# Stepwise mutation of a nanobody against a DUF1330 protein

The target was a bacterial DUF1330 domain-containing protein.

Target sequence: MLFLYIENVNNLNMKKGYWNGQVFEIKNEEKWNNYLSKYTEIAKKHLENNTGNFVPIFAGQPMGKIQGANLMFAALVEFNSLQEALDCFKGEEYQSAFAELGENPEEAVIRNLSIFEGG

Starting nanobody (VHH), numbered sequentially along the chain: QVQLVESGGGLVQTGGSLRLSCAASGRTSSISTIGWFRQAPGKEREFVSSINLIARYKFYANSVKGRFTISRDNAKNTVYLQMNSLKAEDTAVYYCAAQREFSLFELTPEEMDYWGQGTQVTVSS

Co-folded model of the target and the binder:
Amino acid sequence: MLFLYIENVNNLNMKKGYWNGQVFEIKNEEKWNNYLSKYTEIAKKHLENNTGNFVPIFAGQPMGKIQGANLMFAALVEFNSLQEALDCFKGEEYQSAFAELGENPEEAVIRNLSIFEGG
Amino acid sequence: QVQLVESGGGLVQTGGSLRLSCAASGRTSSISTIGWFRQAPGKEREFVSSINLIARYKFYANSVKGRFTISRDNAKNTVYLQMNSLKAEDTAVYYCAAQREFSLFELTPEEMDYWGQGTQVTVSS
């Protein structure tokens, strides 16, 4: 009993990495769709290879506005670690997708994209 | 609680065009994605195209990319599939389907919450 309890606590010490995206406005639908097309190819590869990275935790529109800016939708994506989340962001595949938004991404989409380490 | 009705199917020659419509009614505000599937005789139902209404994202199966275009008429709660450069292998019953759960991945029939009755598309020489 006690040894199973201690073992379970120790096995929970691994921290995950996260991408959090919050989309407020789509200004250029063609560039946005080109970006998402490449983005989803990356996500599909992770799913098909069962990597444990790029895992969608949630995505959707808010039930209603409680406070703040009008949010179209948000997403939370999980990675095996903060380093895996950072490596994916810096990787050639994601940077190719990101480039579809153009030299000034804010002309295509108004959003926050942030990377976190969870507990 | 959501009803989907397809229309626009018919007989067309190879190289021709056809536009399918999917009219949605009922509690349509709960729908995140509307898509098209097709089923040829003796084959499984396969994904054709979808539009995520929340993310405003359009997705196409490789076999139809560049030939088919999905679009939405917000005023009429209607999604269209414009099918150009039709081939014999496009012959099938085309089904409109809808999903409540948000996803950007290619859709599967098992994920769909609602189905239309289907409309026949026949492409002949």

All structures and effects on binding were computed from predictions of the interface, and none was measured.

## 1. I54M+R56F+F102W+F105S

In the binder's CDR2, I54 lay against target Q61 and F73, while R56 touched I26 and made a backbone hydrogen bond to N33. In CDR3, F102 covered target A59, G60 and F73, and F105 met A43 and L47. Within the binder, the combined change greatly decreased its predicted affinity for the target.

No reliable binding pose emerged. Reshaping so much nonpolar packing at once probably spoiled the fit, although no single mutation could be blamed. The starting design remained the parent sequence.

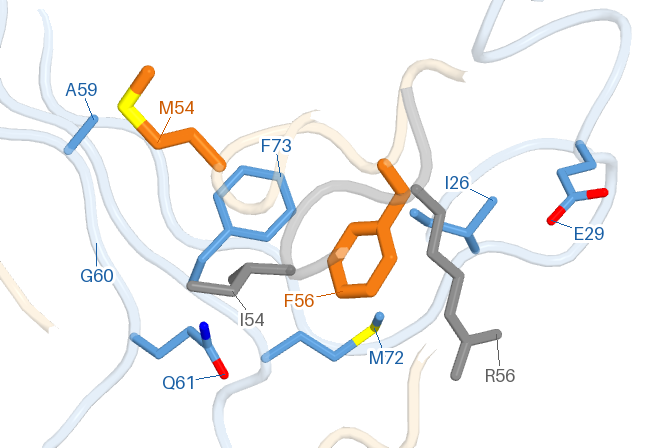
Binder R56F and I54M near target I26, Q61 and F73, with old side chains in gray, new ones in orange and target residues in blue. Dashes in these pictures mark polar contacts in a single prediction; the text follows the consensus of the predictions, so the two can differ.

## 2. A55Y+K58Y+E106K

Binder A55 rested on target F73 and formed a backbone hydrogen bond to W32. Binder K58 made a similar bond to target N33, and binder E106 only grazed K44. Predicted affinity following these mutations, with the parent sequence as reference, decreased sharply.

The variant could not be placed with confidence and was dropped. Tyrosine may have been too large for the space around A55, and a lysine at 106 may have repelled target K44.

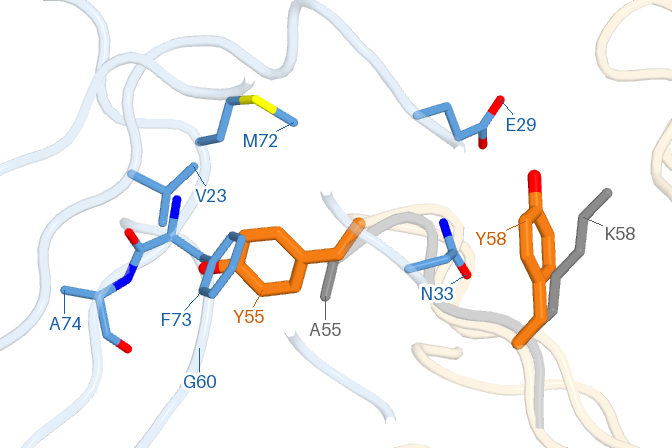
Binder A55Y and K58Y, laid onto the parent's pose, near target E29, N33, M72 and F73.

## 3. Y57F+K58R+E106P

Binder Y57 lay along a target helix at N33, L36, S37 and T40, hydrogen bonding to T40. Binder K58 had its backbone bond to target N33, and E106 its marginal contact with K44. On this prediction, the mutations would leave binding about the same.

F57 kept the packing on target N33, L36 and S37 but lost T40, which P106 now touched. R58 retained the backbone bond and added a salt bridge to target E29, while binder F105 lost contact with L47. Gains and losses may have cancelled, and the parent sequence was kept.

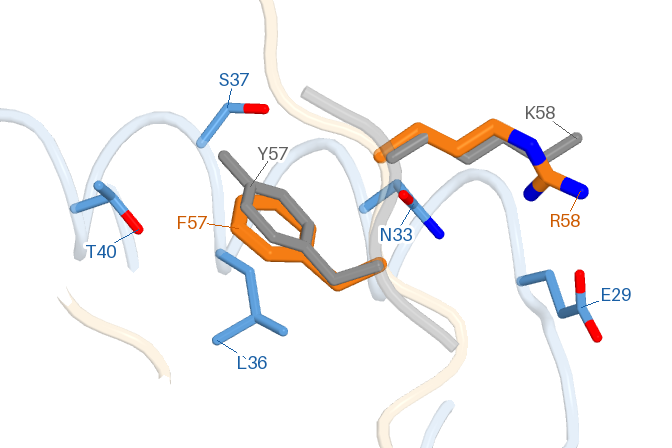
Binder Y57F and K58R with target E29, N33, L36, S37 and T40.

## 4. Y57H+K58R+F102A

This step altered binder Y57 and K58, which faced the target helix around N33, and F102, which covered target strand residues A59, G60 and F73. The change greatly decreased the binder's computed affinity for the target.

There was no dependable pose, and the variant was discarded. Since K58R had been tolerated in step 3, the more polar ring at 57 or the loss of the ring at 102 was the likelier cause.

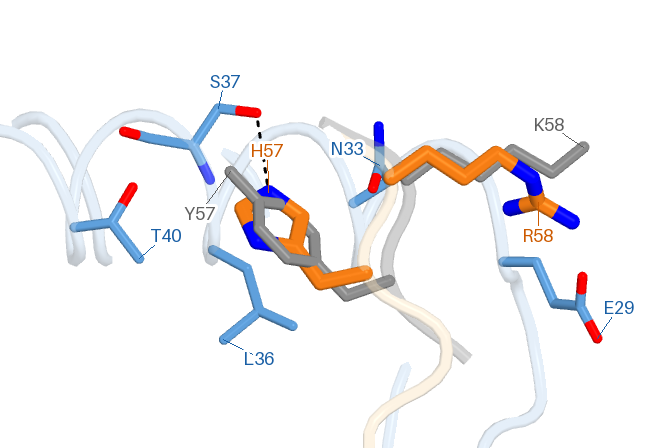
Binder Y57H and K58R with target E29, N33, L36, S37 and T40.

## 5. I54M+Y57L+K58L+F105M

Binder I54 contacted target Q61 and F73, Y57 and K58 engaged the helix around target N33, and F105 reached target A43 and L47. Relative to the parent sequence, modelled affinity following these mutations fell steeply.

The binding mode was uncertain, and the parent sequence stood. All the new side chains were hydrophobic, which suggested that nonpolar character alone was insufficient and that shape, perhaps the flat rings at 57 and 105, also mattered.

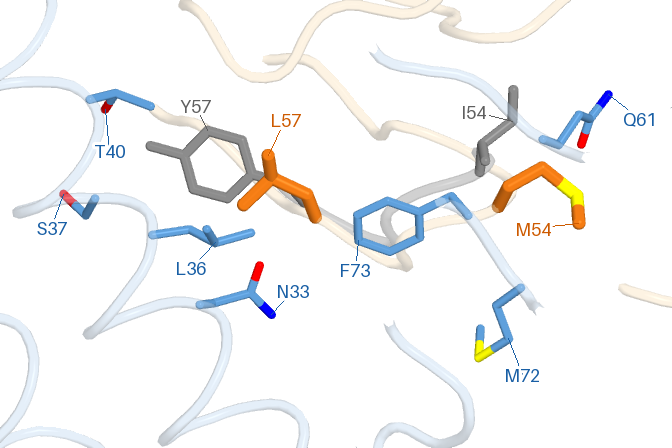
Binder Y57L and I54M with target N33, L36, S37, T40, Q61 and F73.

## 6. I34V+Y57F+P109E

Binder I34 in CDR1 and P109 in CDR3 had no consistent contact with the target, whereas Y57 packed along the helix and hydrogen bonded to target T40. On this prediction, the mutations would make binding stronger.

F57 still lay against target N33, L36 and S37 but gave up T40, and neither V34 nor E109 engaged the target steadily. The tyrosine hydroxyl therefore seemed dispensable, although the contacts did not explain the gain. This variant became the parent sequence.

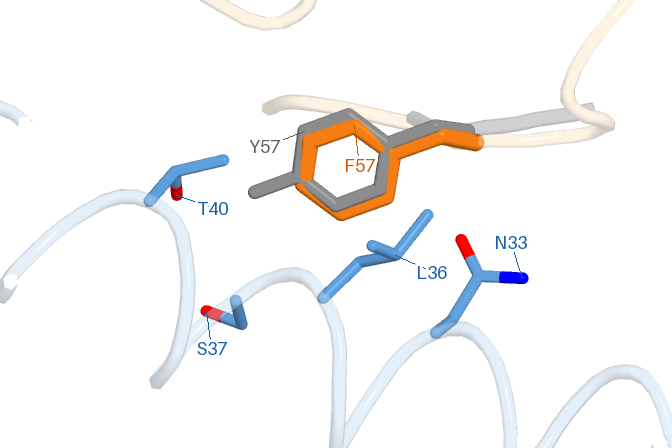
Binder Y57F with target N33, L36, S37 and T40.

## 7. S29T+F57W+L104F

Binder S29 brushed target Q61, F57 sat on target N33, L36 and S37, and L104 rested against target T40. Within the binder, this change greatly decreased its expected affinity for the target.

No convincing pose was found, and the mutations were not retained. Larger side chains at 57 and 104 may have crowded the helix that both positions faced.

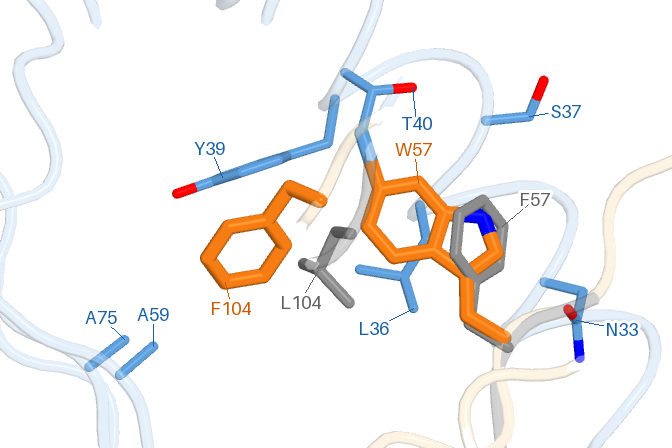
Binder F57W and L104F with target N33, L36, S37, Y39 and T40.

## 8. F59R

Binder F59, in CDR2, made no steady contact with the target. Predicted affinity following F59R, with the parent sequence as reference, increased.

R59 formed a hydrogen bond to target T40, which had lost its bond to binder position 57 in step 6. The long arginine side chain carries hydrogen bond donors that phenylalanine lacks, and it plausibly suited this polar spot on the helix. As the only mutation in the step, F59R accounted for the gain, and it was carried forward.

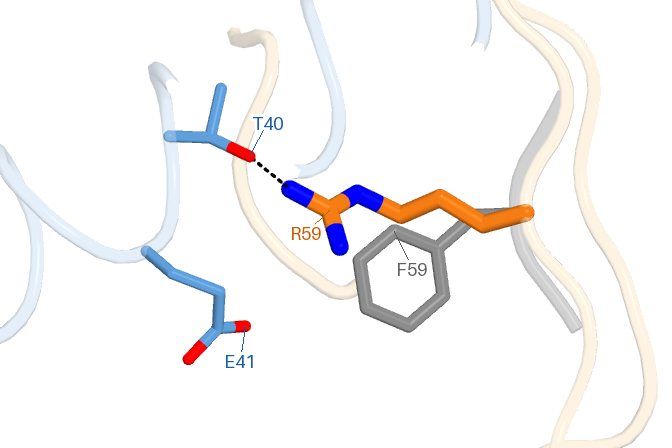
Binder F59R with target T40 and E41.

## 9. F102M

Binder F102 packed against target A59, G60 and F73. On this prediction, F102M would make binding much weaker.

M102 touched the same residues, while binder F105 lost a contact it had in the parent with target K44. A rigid aromatic ring probably covered the small alanine and glycine residues, and met F73, better than a flexible methionine could. F102 was kept.

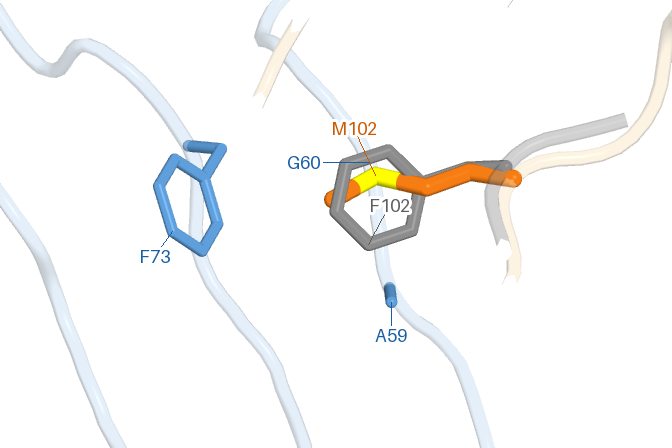
Binder F102M with target A59, G60 and F73.

## 10. T33V+F57Y+R59F+E109P

Binder F57 lay on target N33, L36 and S37, and R59 bonded to target T40. Binder T33 and E109 had no stable contacts. The change, which restored the starting residues at 57, 59 and 109, greatly decreased the binder's predicted affinity.

Y57 packed as F57 had, without recovering its original bond to target T40, and F59 made no lasting contact. Losing the R59 hydrogen bond probably contributed, in keeping with step 8. The parent sequence was unchanged.

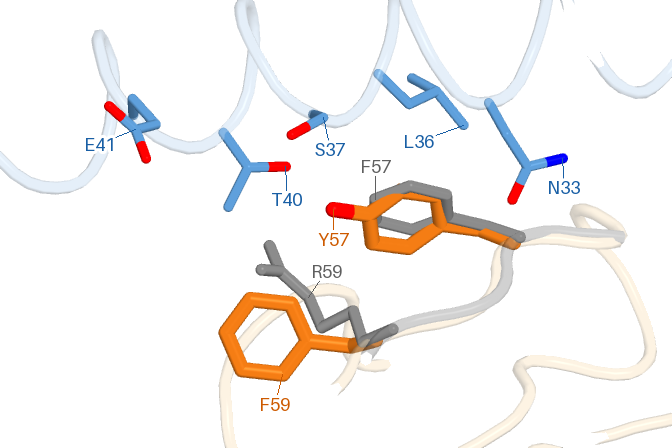
Binder F57Y and R59F with target N33, L36, S37, T40 and E41.

## 11. S32T+K58R+S103T

Binder K58 made its backbone bond to target N33, while binder S32 and S103 lacked steady target contacts. Computed affinity following these mutations dropped far below that of the parent sequence.

The variant had no reliable pose and was set aside. Given the tolerance of K58R in step 3, the branched threonines may have disturbed the loops, particularly at 103, between the binder's contact residues F102 and L104.

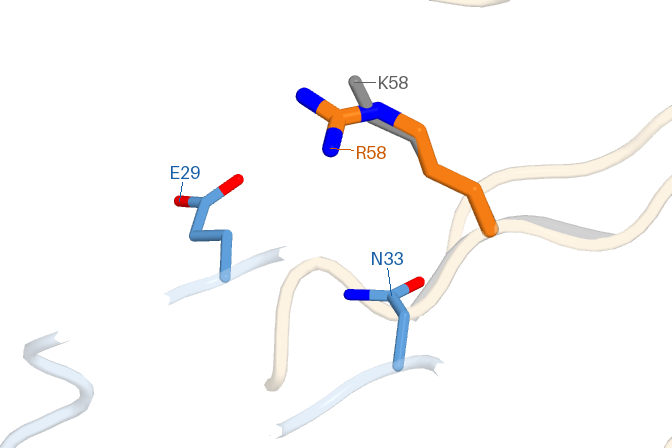
Binder K58R, laid onto the parent's pose, with target E29 and N33.

## 12. F57Y+R59F+S103T

Binder F57 contacted target N33, L36 and S37, R59 hydrogen bonded to target T40, and S103 had no regular partner on the target. On this prediction, the mutations would make binding far weaker.

Y57 preserved the helix packing, but the pose shifted, F59 and T103 made no steady contacts, and binder F105 lost the parent's contact with target T40. Removal of R59 again seemed a likely cause, possibly compounded by T103. None of the mutations was kept.

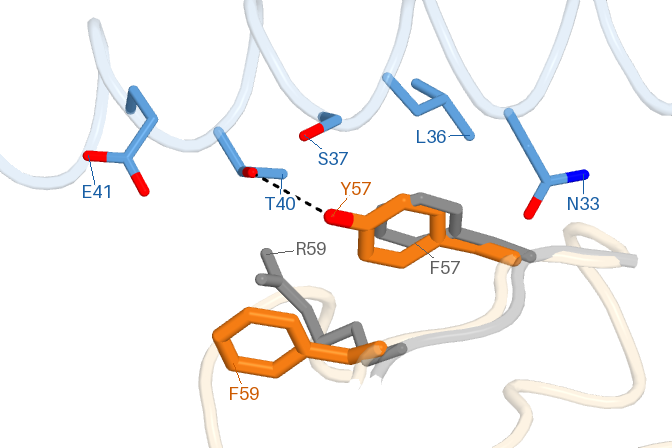
Binder F57Y and R59F beside target N33, L36, S37, T40 and E41.

## 13. S29M+R59K+F102V+F105A

Binder S29 grazed target Q61, and R59 bonded to target T40. Binder F102 covered target A59, G60 and F73, while F105 by now spanned target T40, A43, K44 and L47. Within the binder, the change greatly decreased its modelled affinity for the target.

No pose could be trusted, and the parent sequence was retained. Removing both CDR3 phenylalanines probably stripped away much of the nonpolar interface, although the individual effects were not separated.

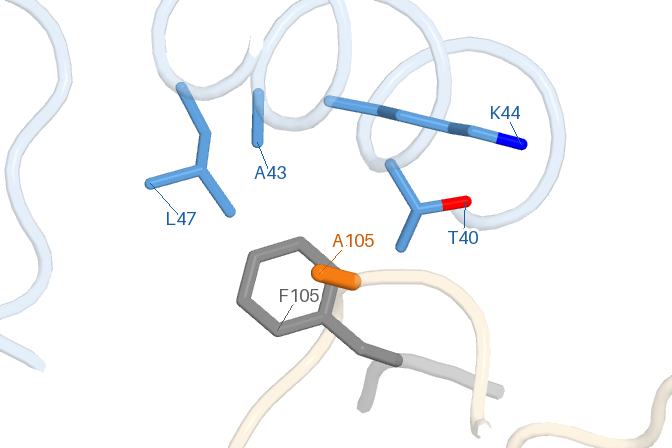
Binder F105A with target T40, A43, K44 and L47.

## 14. E106W

In the current parent sequence, binder E106 formed a salt bridge with target K44. Predicted affinity following E106W decreased greatly.

W106 packed against target K44, and target T40 gained contact with binder F57 while losing it with L104. Packing by a bulky, neutral ring apparently could not replace the charge pair and may have displaced neighbouring side chains. E106 was kept.

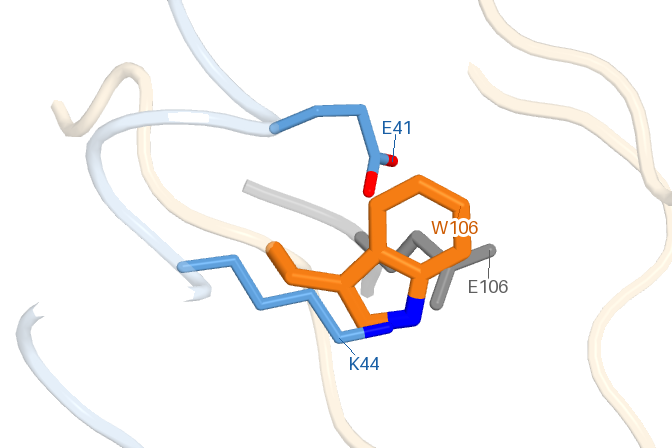
Binder E106W with target E41 and K44.

## 15. S29D+K58R+E101R+T108E

Binder S29 lightly touched target Q61, K58 made its backbone bond to target N33, and binder E101 and T108 had no persistent contacts. On this prediction, the mutations would make binding stronger.

R58 kept the backbone bond and added a salt bridge to target E29. D29 remained marginal, and R101 and E108 made no steady contacts. The salt bridge plausibly helped, but it had also appeared in step 3 without a net gain, so the other charge changes may have contributed. All four mutations were carried forward.

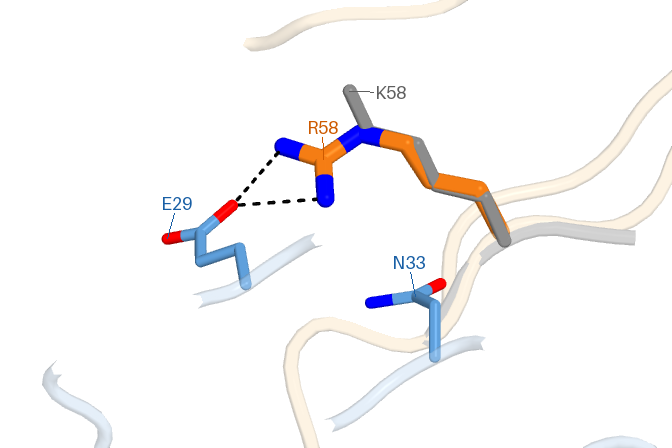
Binder K58R with target E29 and N33.

## Final design and target preferences

The step 15 variant was the best overall and was predicted to bind far more strongly than the starting nanobody. It carried S29D+I34V+Y57F+K58R+F59R+E101R+T108E+P109E.

Final sequence: QVQLVESGGGLVQTGGSLRLSCAASGRTDSISTVGWFRQAPGKEREFVSSINLIARFRRYANSVKGRFTISRDNAKNTVYLQMNSLKAEDTAVYYCAAQRRFSLFELEEEEMDYWGQGTQVTVSS

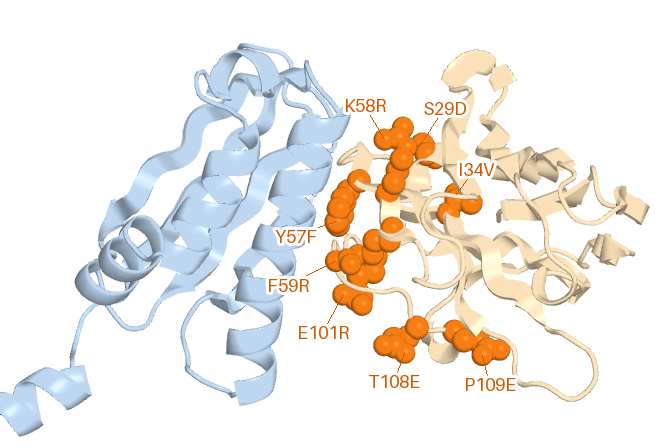
The final complex, with the target in pale blue, the binder in pale orange and side chains that differ from the start as orange spheres.

The predictions favored closely fitted nonpolar side chains supported by polar contacts. On the target's strands, binder I54, A55 and F102 gathered around F73, and phenylalanine at 102 was strongly preferred to methionine. Along the helix, binder F57 covered target N33, L36 and S37, L104 met target T40, and F105 covered target T40, A43 and K44. Backbone hydrogen bonds tied binder positions 55, 56 and 58 to target W32 and N33.

Among polar residues, the predictions favored binder arginine at 59 for target T40 and glutamate at 106 for target K44, each supported by a single mutation. Binder arginines at 56 and 58 paired with target E29, although their value was never isolated. The clearest changes to avoid were removing the ring at 102, the arginine at 59 or the charge at 106. Less directly, combined mutations argued against extra bulk at 55, 57 or 104, nonaromatic residues at 57 or 105, and threonine at 103.